# Substitutions in an antibody Fv against a RelE/ParE family toxin

The starting design was an antibody Fv directed at a RelE/ParE family toxin from a type II toxin-antitoxin system of Acidobacteriota.

Target: MHELPLTADDHSVHSRGADTELAEAREWYAHQREDLDLEFMQSIDDAFSRIVANPHQYPNVYRSLRRCVVHRFPFAIFYELAVDEVKVIAVFHSRRDPERWKSRG

Starting design: VH: QVQLVQSGAEVKKPGASVKVSCKVSGYNFLFSSIHWVRQAPGKGLEWMGGFYSGFGDAIYAQKFQGRVTMTEDTSTDTAYMELSSLRSEDTAVYYCATPNSPRISDFSFAPWGQGTLVTVSS VL: QSVVTQPPSVSAAPGQKVTISCSGSSSNIGRYSVSWYQQLPGTAPKLLIYDNNKRPSGIPDRFSGSKSGTSATLGITGLQTGDEADYYCGTYDRSLGIGVFGGGTKLTVL

Predicted starting complex, target first:
Amino acid sequence: MHELPLTADDHSVHSRGADTELAEAREWYAHQREDLDLEFMQSIDDAFSRIVANPHQYPNVYRSLRRCVVHRFPFAIFYELAVDEVKVIAVFHSRRDPERWKSRG
Amino acid sequence: QVQLVQSGAEVKKPGASVKVSCKVSGYNFLFSSIHWVRQAPGKGLEWMGGFYSGFGDAIYAQKFQGRVTMTEDTSTDTAYMELSSLRSEDTAVYYCATPNSPRISDFSFAPWGQGTLVTVSS
Amino acid sequence: QSVVTQPPSVSAAPGQKVTISCSGSSSNIGRYSVSWYQQLPGTAPKLLIYDNNKRPSGIPDRFSGSKSGTSATLGITGLQTGDEADYYCGTYDRSLGIGVFGGGTKLTVL
């Protein structure tokens, strides 16, 4: 298993819940097929890059939370904006109960 | 700090089933994965499988596929492992454990539950 | 038989040092991080080392870990009688698609 990729991202922080969800998903995909966990993390990193490049491009979906869809995988990144940073609140499987991420908003 | 507290010891006959519980307590309000590891008397540690809360599903070691079911109840923060068609060689201490680090996805576990002795005797 | 092997026993005197090996292959130790556990008699395993060489909070620095190629090593210096326990390495195996533990090493402090 690999460490979470470090994006060079002085403007983002991850909640403890989001880090846990990333680690769990990486472990899950590593069990499914060789290197699928790496493909997952590349898609996550690409999604983080889209958020950092234009944090306002995704509309609010619940209170202050915004949602960026992860390509190729059934995941979304939930985040909110502070004055000078992106706060990643959750990284969540699209078909799981939405109350799991709304409770963090 | 996170704590894992398991159900008490069980004595079963061959062919029966056992369901061991593992209650998670502490300030961690989200399940990560919960893993089950057993240890027969005088033997080493054997990984049985893990339940992945974000996927609502488990991965089982092939040896146990078809006999083991791992579940969770998020309303009570409790994980369960049920092993069916018990044999004498299933006599062991059964542990639950959580991944050590939310940032490093590796095969490392802390904390562990205290263990549940399951004795299968005819 | 585990795909990752450890010597069945080692011994040393108090104050001395000992190493415990964990031997695998490119499908496990050669590819993935190694963890180490101490199991005192009648207790659950306790994590000593994770990610090859990192210590959790509360583990003294006389416990160390290293990895080279397809082998890993747990080192214990300044042996104490309370170190008498079973020690396990753990890792992931890509070919089996599962986590694996070594067979365990009994440390006797004489």
């Amino acid at each position: 298993m690999h460490e979470l990729p470090l994006t060079a991202d002085d403007h983002s922080v991850h909640s403890r819940g989001a880090d846990t969800e990333l680690a769990e998903a990486r472990e899950w995909y590593a069990h499914q097929r060789e290197d699928l966990d790496l493909e997952f993390m590349q898609s996550i990193d690409d999604a983080f890059s889209r958020i950092v490049a234009n944090p306002h491009q995704y509309p609010n979906v619940y209170r202050s939370l915004r949602r960026c869809v992860v390509h190729r995988f059934p995941f979304a990144i939930f985040y909110e904006l502070a004055v000078d940073e992106v706060k990643v609140i959750a990284v969540f499987h699209s078909r799981r109960d939405p109350e799991r991420w709304k409770s963090r908003g | 700090q996170v704590q894992l507290v398991q159900s008490g010891a069980e004595v079963k006959k061959p062919g029966a089933s056992v369901k061991v519980s593992c209650k998670v307590s502490g300030y961690n309000f989200l399940f990560s994965s919960i893993h089950w590891v057993r240890q027969a008397p005088g033997k080493g540690l054997e990984w049985m499988g893990g339940f992945y809360s974000g996927f609502g599903d488990a991965i089982y070691a092939q040896k146990f596929q078809g006999r083991v079911t791992m579940t969770e109840d998020t309303s009570t923060d409790t994980a369960y492992m049920e092993l069916s068609s018990l044999r004498s060689e299933d006599t062991a201490v059964y542990y639950c454990a959580t991944p050590n680090s939310p940032r490093i996805s590796d095969f490392s576990f802390a904390p562990w539950g205290q263990g549940t002795l399951v004795t299968v005797s005819s | 038989q585990s795909v990752v092997t450890q010597p069945p026993s080692v011994s040393a005197a108090p104050g001395q040092k000992v190493t415990i090996s964990c031997s695998g292959s490119s499908s496990n130790i050669g590819r993935y991080s190694v963890s180490w556990y101490q199991q005192l008699p009648g207790t659950a395993p306790k994590l000593l080392i994770y990610d090859n060489n990192k210590r959790p909070s509360g583990i003294p620095d006389r416990f160390s870990g290293s990895k080279s190629g397809t082998s890993a090593t747990l080192g214990i210096t300044g042996l104490q009688t309370g170190d008498e326990a079973d020690y396990y390495c753990g890792t992931y195996d890509r070919s089996l698609g599962i986590g694996v533990f070594g067979g365990g090493t009994k440390l006797t402090v004489l």

All structures were computed, and every change in binding reflects a model's assessment of the interface, not a measurement. Binder residues carry H: (heavy) or L: (light) and are numbered sequentially along each chain; target residues have no prefix.

The Fv sat mainly along one target helix. In CDR-H2, H:Tyr52 lay against Glu24, Glu27 and Trp28, while H:Phe55 nestled among Ala25, Trp28, Tyr29, Phe75 and His93. CDR-H3 covered Asp19, Thr20 and Ala23, and the light chain reached His31, Glu34 and Asp35. This design was the first template, meaning the best design so far, from which each variant was made and against which it was judged.

## Round 1: isoleucine in place of H:Tyr52, asparagine in place of H:Gly56, phenylalanine in place of L:Gly97

The tyrosine had hydrogen-bonded to Glu27 and His31, H:Gly56 had grazed Arg96, and the L:Gly97 backbone had bonded to His31. The result was a large predicted loss. The variant could not be placed reliably, so its contacts offered no explanation.

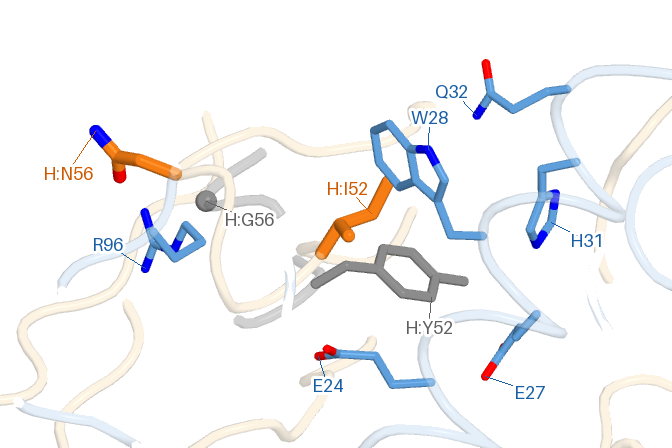
Isoleucine at H:52 and asparagine at H:56, overlaid on the template pose near Trp28, His31 and Arg96 (old side chains gray, new orange, target blue). Here and below, any dashes link polar atoms that lie close in one sampled model; the text counts only contacts that most of the models share.

## Round 2: asparagine in place of both H:Gly54 and L:Gly99

H:Gly54 had made a backbone hydrogen bond to Glu24; L:Gly99 had no lasting contact. Predicted binding was essentially unchanged, and the template stayed. H:Asn54 merely kept the backbone bond, and L:Asn99 brushed His31. Elsewhere, new packing may have offset a lost salt bridge between H:Arg103 and Asp19.

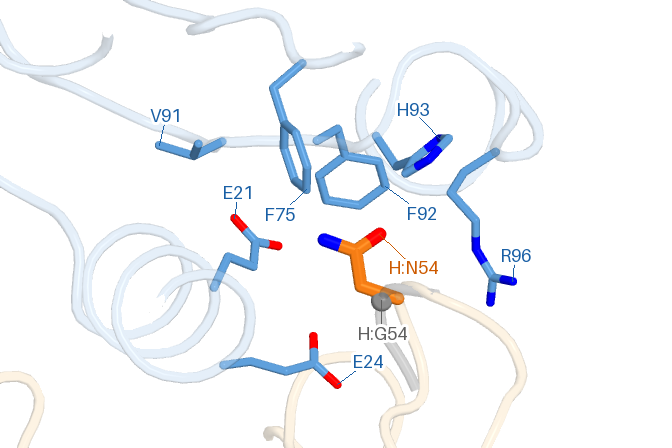
Asparagine at H:54 with Glu21, Glu24 and Arg96.

## Round 3: phenylalanine in place of H:Tyr52, glutamate in place of H:Asp57

Both old residues had touched Trp28, with the tyrosine also bonding to Glu27 and His31. The pair was predicted to be neutral and was not kept. Both replacements preserved the packing. The tyrosine's hydrogen bonds appeared dispensable, perhaps because H:Ser33 now bonded to Glu27.

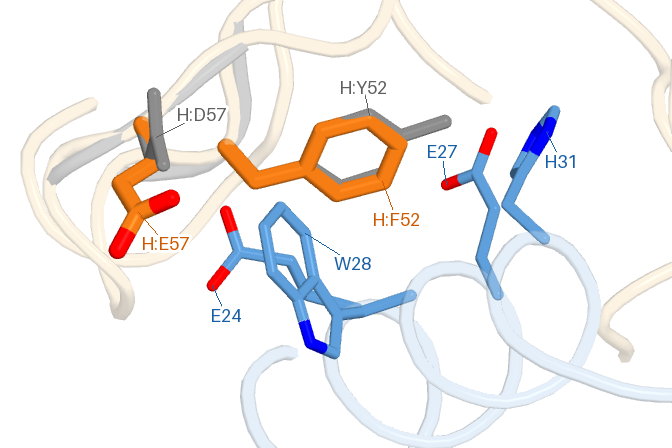
Phenylalanine at H:52 and glutamate at H:57 with Glu27, Trp28 and His31.

## Round 4: isoleucine in place of H:Leu30, asparagine in place of H:Gly54, leucine in place of L:Gly97

H:Leu30 had lacked a regular partner, and the glycines had offered only backbone bonds to Glu24 and His31. These substitutions were predicted to improve binding, and all entered the template.

H:Ile30 rested against Arg16 and Thr20, H:Asn54 hydrogen-bonded to Glu24, Arg96 and Arg100, and L:Leu97 covered His31, Arg33 and Glu34. Both former glycine sites gained side-chain contacts while keeping their backbone bonds, which plausibly helped. No substitution could be credited alone, and the same asparagine had made none of these extra bonds in round 2.

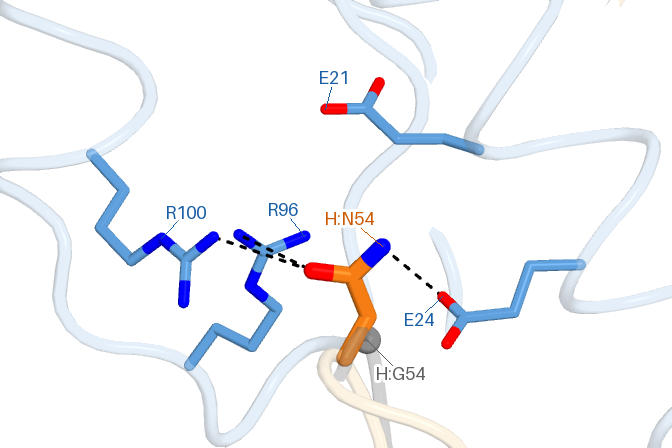
Asparagine at H:54 with Glu24, Arg96 and Arg100.

## Round 5: phenylalanine in place of H:Tyr52, methionine in place of H:Pro102, arginine in place of L:Tyr92

H:Tyr52 had bonded to His31, the proline had leaned on Asp19 and Thr20, and L:Tyr92 had bonded to the Ala30 backbone. A predicted loss followed. Although L:Arg92 paired with Glu27, H:Met102 found no stable contact and H:Ser105 released Ala23. Since phenylalanine had been tolerated earlier, a loosened CDR-H3 seemed a likelier cause.

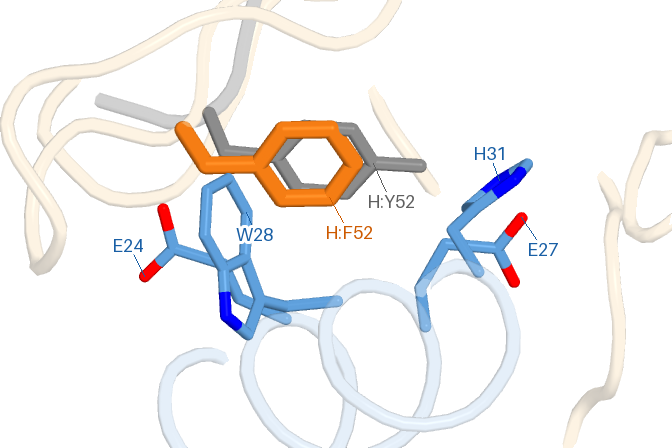
Phenylalanine at H:52 with Glu24, Glu27, Trp28 and His31.

## Round 6: proline in place of H:Ser53, glutamine in place of H:Asn54, tyrosine in place of H:Asp57

The serine backbone and the asparagine had both bonded to Glu24, while the aspartate had touched Trp28. The set was predicted to impair binding severely, and no dependable pose emerged. Proline lacks a backbone NH and restricts loop shape, so it may have disrupted CDR-H2, though either larger neighbour could also have contributed.

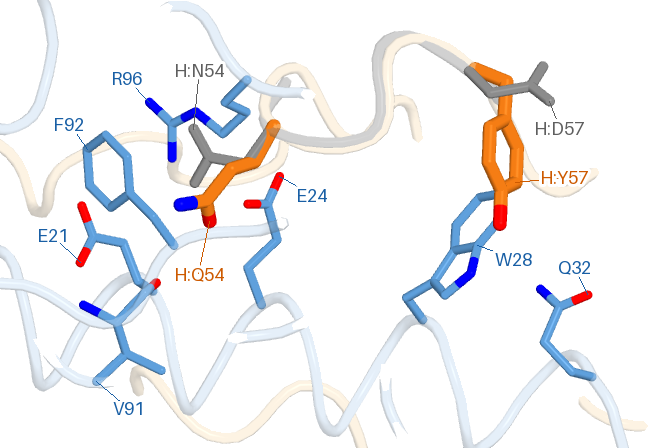
Glutamine at H:54 and tyrosine at H:57, overlaid on the template pose near Glu24, Trp28 and Arg96.

## Round 7: phenylalanine in place of H:Tyr52, asparagine in place of L:Gly99

The tyrosine had lain along the helix and bonded to His31; the glycine had no consistent contact. This pairing gave a predicted gain and became the template.

H:Phe52 kept the packing against Glu24, Glu27 and Trp28, while L:Asn99 took over the hydrogen bond to His31. The CDR-H3 backbone also bonded to Arg26, as the loop gave up contacts around Thr20. Each substitution had appeared in a neutral variant, so the benefit probably depended on their combination or on the round 4 background.

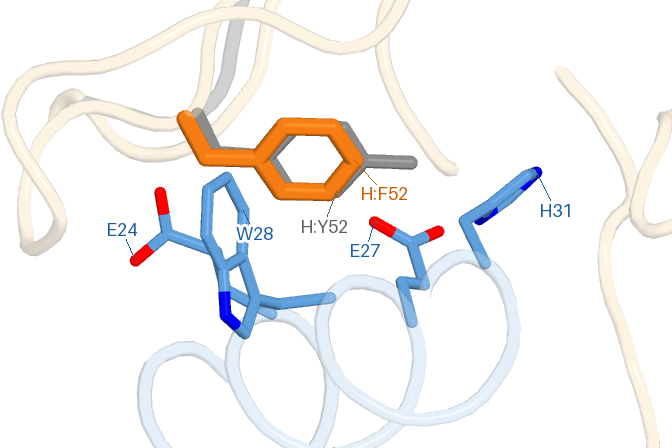
Phenylalanine at H:52 beside Glu24, Glu27, Trp28 and His31.

## Round 8: isoleucine in place of H:Ser32, glutamate in place of H:Phe52

Both old residues had contacted Glu24, and the ring also Glu27 and Trp28. The predicted loss was large. The Fv adopted another pose, with H:Glu52 against Ser94 and Arg95 and H:Ile32 disengaged. A carboxylate was probably repelled by the glutamates flanking the original site.

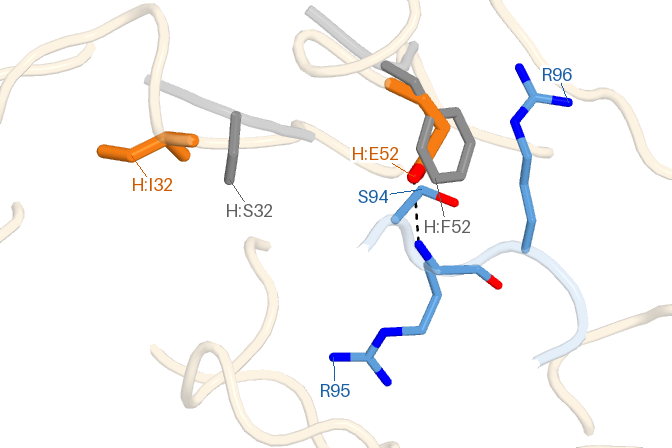
Glutamate at H:52 and isoleucine at H:32 with Ser94, Arg95 and Arg96, the template overlaid on the variant's pose.

## Round 9: glutamate in place of H:Gly56, threonine in place of L:Asp51

The glycine had only skimmed Arg96, and the aspartate had no persistent partner. Predicted binding held level, and neither substitution was retained. H:Glu56 formed no salt bridge with Arg96, and L:Thr51 stayed unengaged, suggesting that both positions were peripheral.

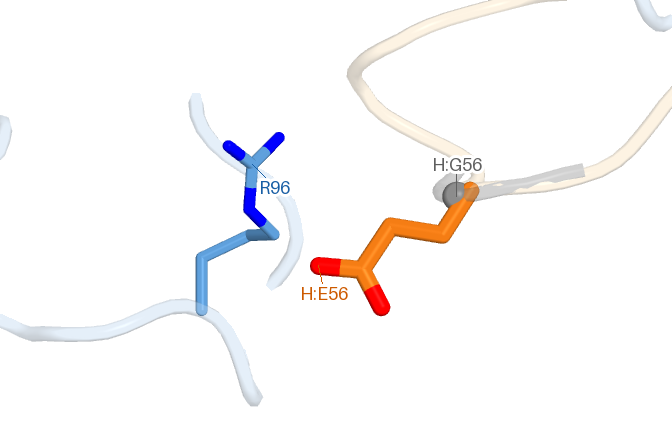
Glutamate at H:56 with Arg96.

## Round 10: glutamine in place of H:Ser32, aspartate in place of H:Phe52

The serine had adjoined Glu24, and the phenylalanine had spanned Glu24, Glu27 and Trp28. These changes were predicted to impair binding greatly. In a different pose, H:Asp52 bonded to Ser94 and paired with Arg96, while H:Gln32 held nothing. As in round 8, an acid seemed unsuited to the acidic helix face, although H:Ser32 was replaced both times.

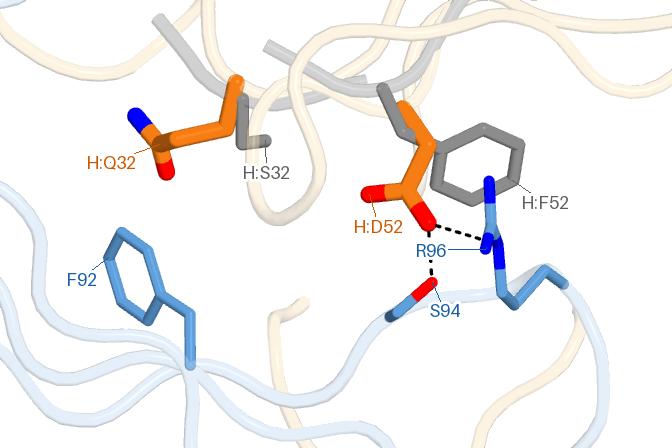
Aspartate at H:52 and glutamine at H:32 with Phe92, Ser94 and Arg96, the template overlaid on the variant's pose.

## Round 11: arginine in place of H:Phe55, serine in place of L:Leu97

The phenylalanine had occupied the largely aromatic pocket around Trp28, Tyr29 and Phe75; the leucine had covered His31 and Arg33. A large predicted loss resulted. Of the pocket residues, H:Arg55 retained only Trp28, and L:Ser97 no longer reached Arg33. Reduced hydrophobic burial was the likely cost.

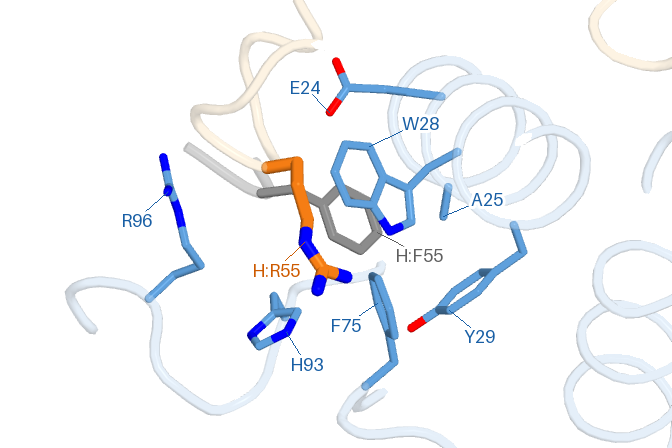
Arginine at H:55 with Ala25, Trp28, Tyr29 and Phe75.

## Round 12: threonine in place of H:Ser101, aspartate in place of H:Ser105, phenylalanine in place of L:Asn99

The serines had lightly touched Arg26 and Glu3, respectively, and the asparagine had bonded to His31. The prediction scarcely moved, leaving the template in place. None of the new side chains engaged firmly. The asparagine's bond vanished, but new His31 contacts from H:Phe52 and L:Tyr92 may have compensated.

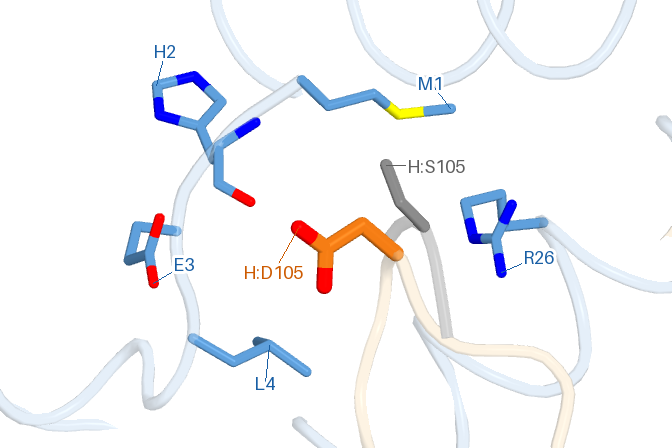
Aspartate at H:105 with His2, Glu3, Leu4 and Arg26.

## Round 13: histidine in place of H:Asp57, leucine in place of both H:Pro99 and L:Arg94

The aspartate had met Trp28 and the proline Glu27, while the arginine had formed salt bridges with Glu34 and Asp35. The variant showed a predicted loss. H:His57 kept Trp28, H:Leu99 contacted Ala23 and Glu24 instead, and L:Leu94 still touched Glu34. Losing the charge pairing with that acidic loop was one plausible cause.

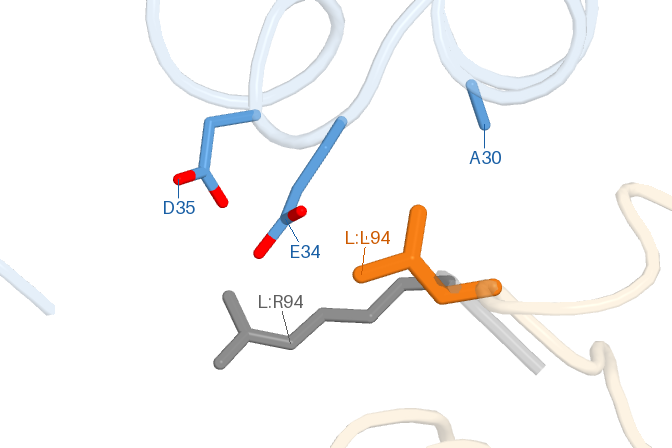
Leucine at L:94 with Ala30, Glu34 and Asp35.

## Round 14: lysine in place of H:Ile30, tyrosine in place of H:Phe55, threonine in place of H:Ser105

The isoleucine had rested on Gly17, the phenylalanine had filled its pocket, and the serine had grazed Glu3. Together the substitutions were predicted to impair binding. H:Tyr55 lost Tyr29 and His93, H:Lys30 only brushed Arg100, and H:Thr105 met Leu4. The pocket may have accommodated a hydroxyl poorly, but losing the isoleucine could also have mattered.

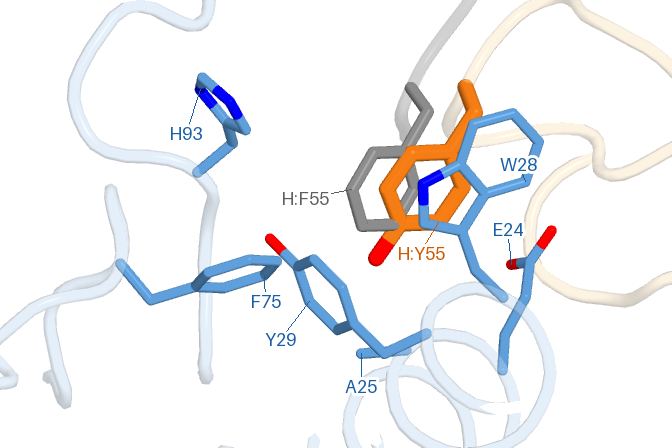
Tyrosine at H:55 with Trp28, Tyr29, Phe75 and His93.

## Round 15: glycine in place of H:Ile30, aspartate in place of L:Ser95

The isoleucine had contacted Gly17, and the serine had just reached Glu34. The outcome was a predicted loss. Glycine left no side chain for packing, and L:Asp95 brought a negative charge close to Glu34. Either effect could have been responsible.

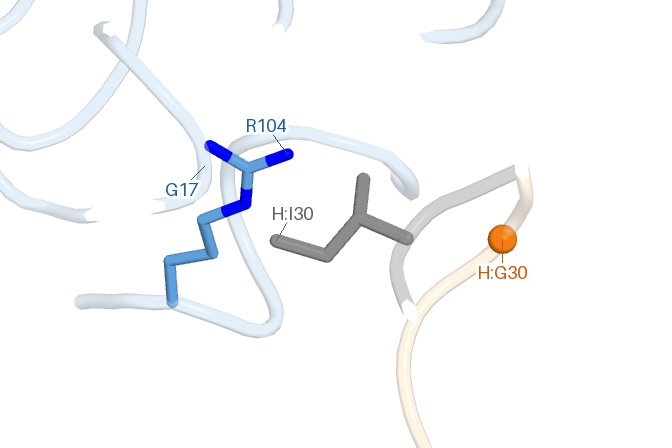
Glycine at H:30 with Gly17 and Arg104.

## Round 16: asparagine in place of H:Ser101, glutamate in place of L:Tyr92, methionine in place of L:Ile98

The tyrosine had lain against Ala30 and His31, while the serine had skimmed Arg26 and the isoleucine His31. The combination brought a predicted gain and was carried forward.

L:Glu92 formed a salt bridge with Arg26, H:Asn101 settled against Ala23, and L:Met98 remained marginal. L:Arg31 also paired with Asp37. Better charge matching probably contributed, since this acid had a basic partner within reach, though its effect was not isolated.

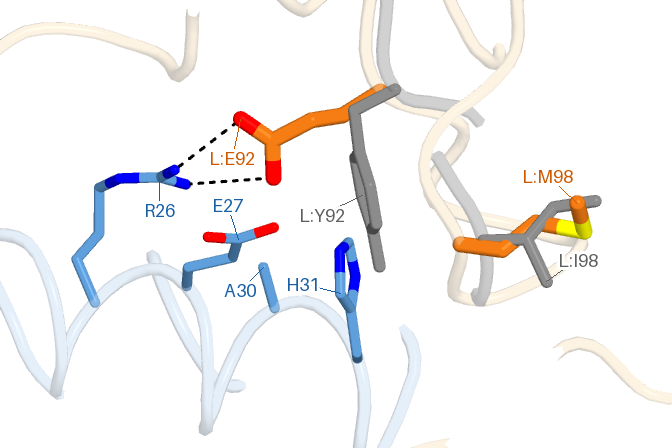
Glutamate at L:92 and methionine at L:98 with Arg26, Ala30 and His31.

## Round 17: glutamine in place of H:Asp57, tyrosine in place of H:Asp106, phenylalanine in place of L:Asn99

H:Asp57 had touched Trp28, H:Asp106 had no settled contact, and L:Asn99 by now only grazed His31. The set was predicted to impair binding. H:Gln57 kept Trp28, L:Phe99 was disengaged, and H:Tyr106 pressed against Ala23, Glu24 and Glu27. The Fv shifted, possibly pushed by that added ring, and H:Ile30 left Arg16 and Thr20.

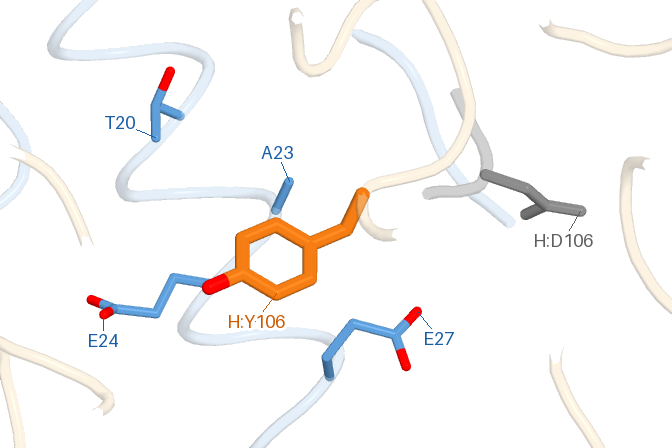
Tyrosine at H:106 with Ala23, Glu24 and Glu27, the template overlaid on the variant's pose.

## The resulting design and what the target wants

The round 16 variant was the best overall, with a large predicted gain over the start and a confidently modelled interface. It carried H:Ile30, H:Phe52, H:Asn54, H:Asn101, L:Glu92, L:Leu97, L:Met98 and L:Asn99.

Final design: VH: QVQLVQSGAEVKKPGASVKVSCKVSGYNFIFSSIHWVRQAPGKGLEWMGGFFSNFGDAIYAQKFQGRVTMTEDTSTDTAYMELSSLRSEDTAVYYCATPNNPRISDFSFAPWGQGTLVTVSS VL: QSVVTQPPSVSAAPGQKVTISCSGSSSNIGRYSVSWYQQLPGTAPKLLIYDNNKRPSGIPDRFSGSKSGTSATLGITGLQTGDEADYYCGTEDRSLLMNVFGGGTKLTVL

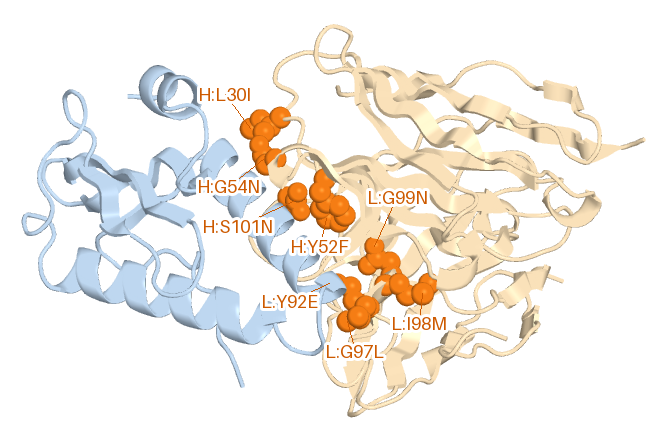
The final complex, with the target pale blue, the binder pale orange and side chains that differ from the start as orange spheres.

The predictions favored an interface centred on CDR-H2: an aromatic ring at H:52 against Glu24, Glu27 and Trp28, phenylalanine at H:55 beside Tyr29 and Phe75, and hydrogen bonds to Glu24 from H:Asn54 and the H:Ser53 backbone. Around that core they favored aliphatic side chains at H:30, H:104 and L:97, facing Thr20, Leu22 and His31, respectively. Matched charges completed the rim, with L:Glu92 meeting Arg26, L:Arg94 meeting Asp35 and L:Arg31 meeting Asp37.

Although substitutions were always tested in groups, the predictions argued against acids at H:52 or L:95, arginine or tyrosine at H:55, and removing H:Ile30 or L:Arg94. They also counselled caution with proline in CDR-H2 and added bulk at H:102 or H:106. Overall, they favored new contacts that left the aromatic core seated on the helix.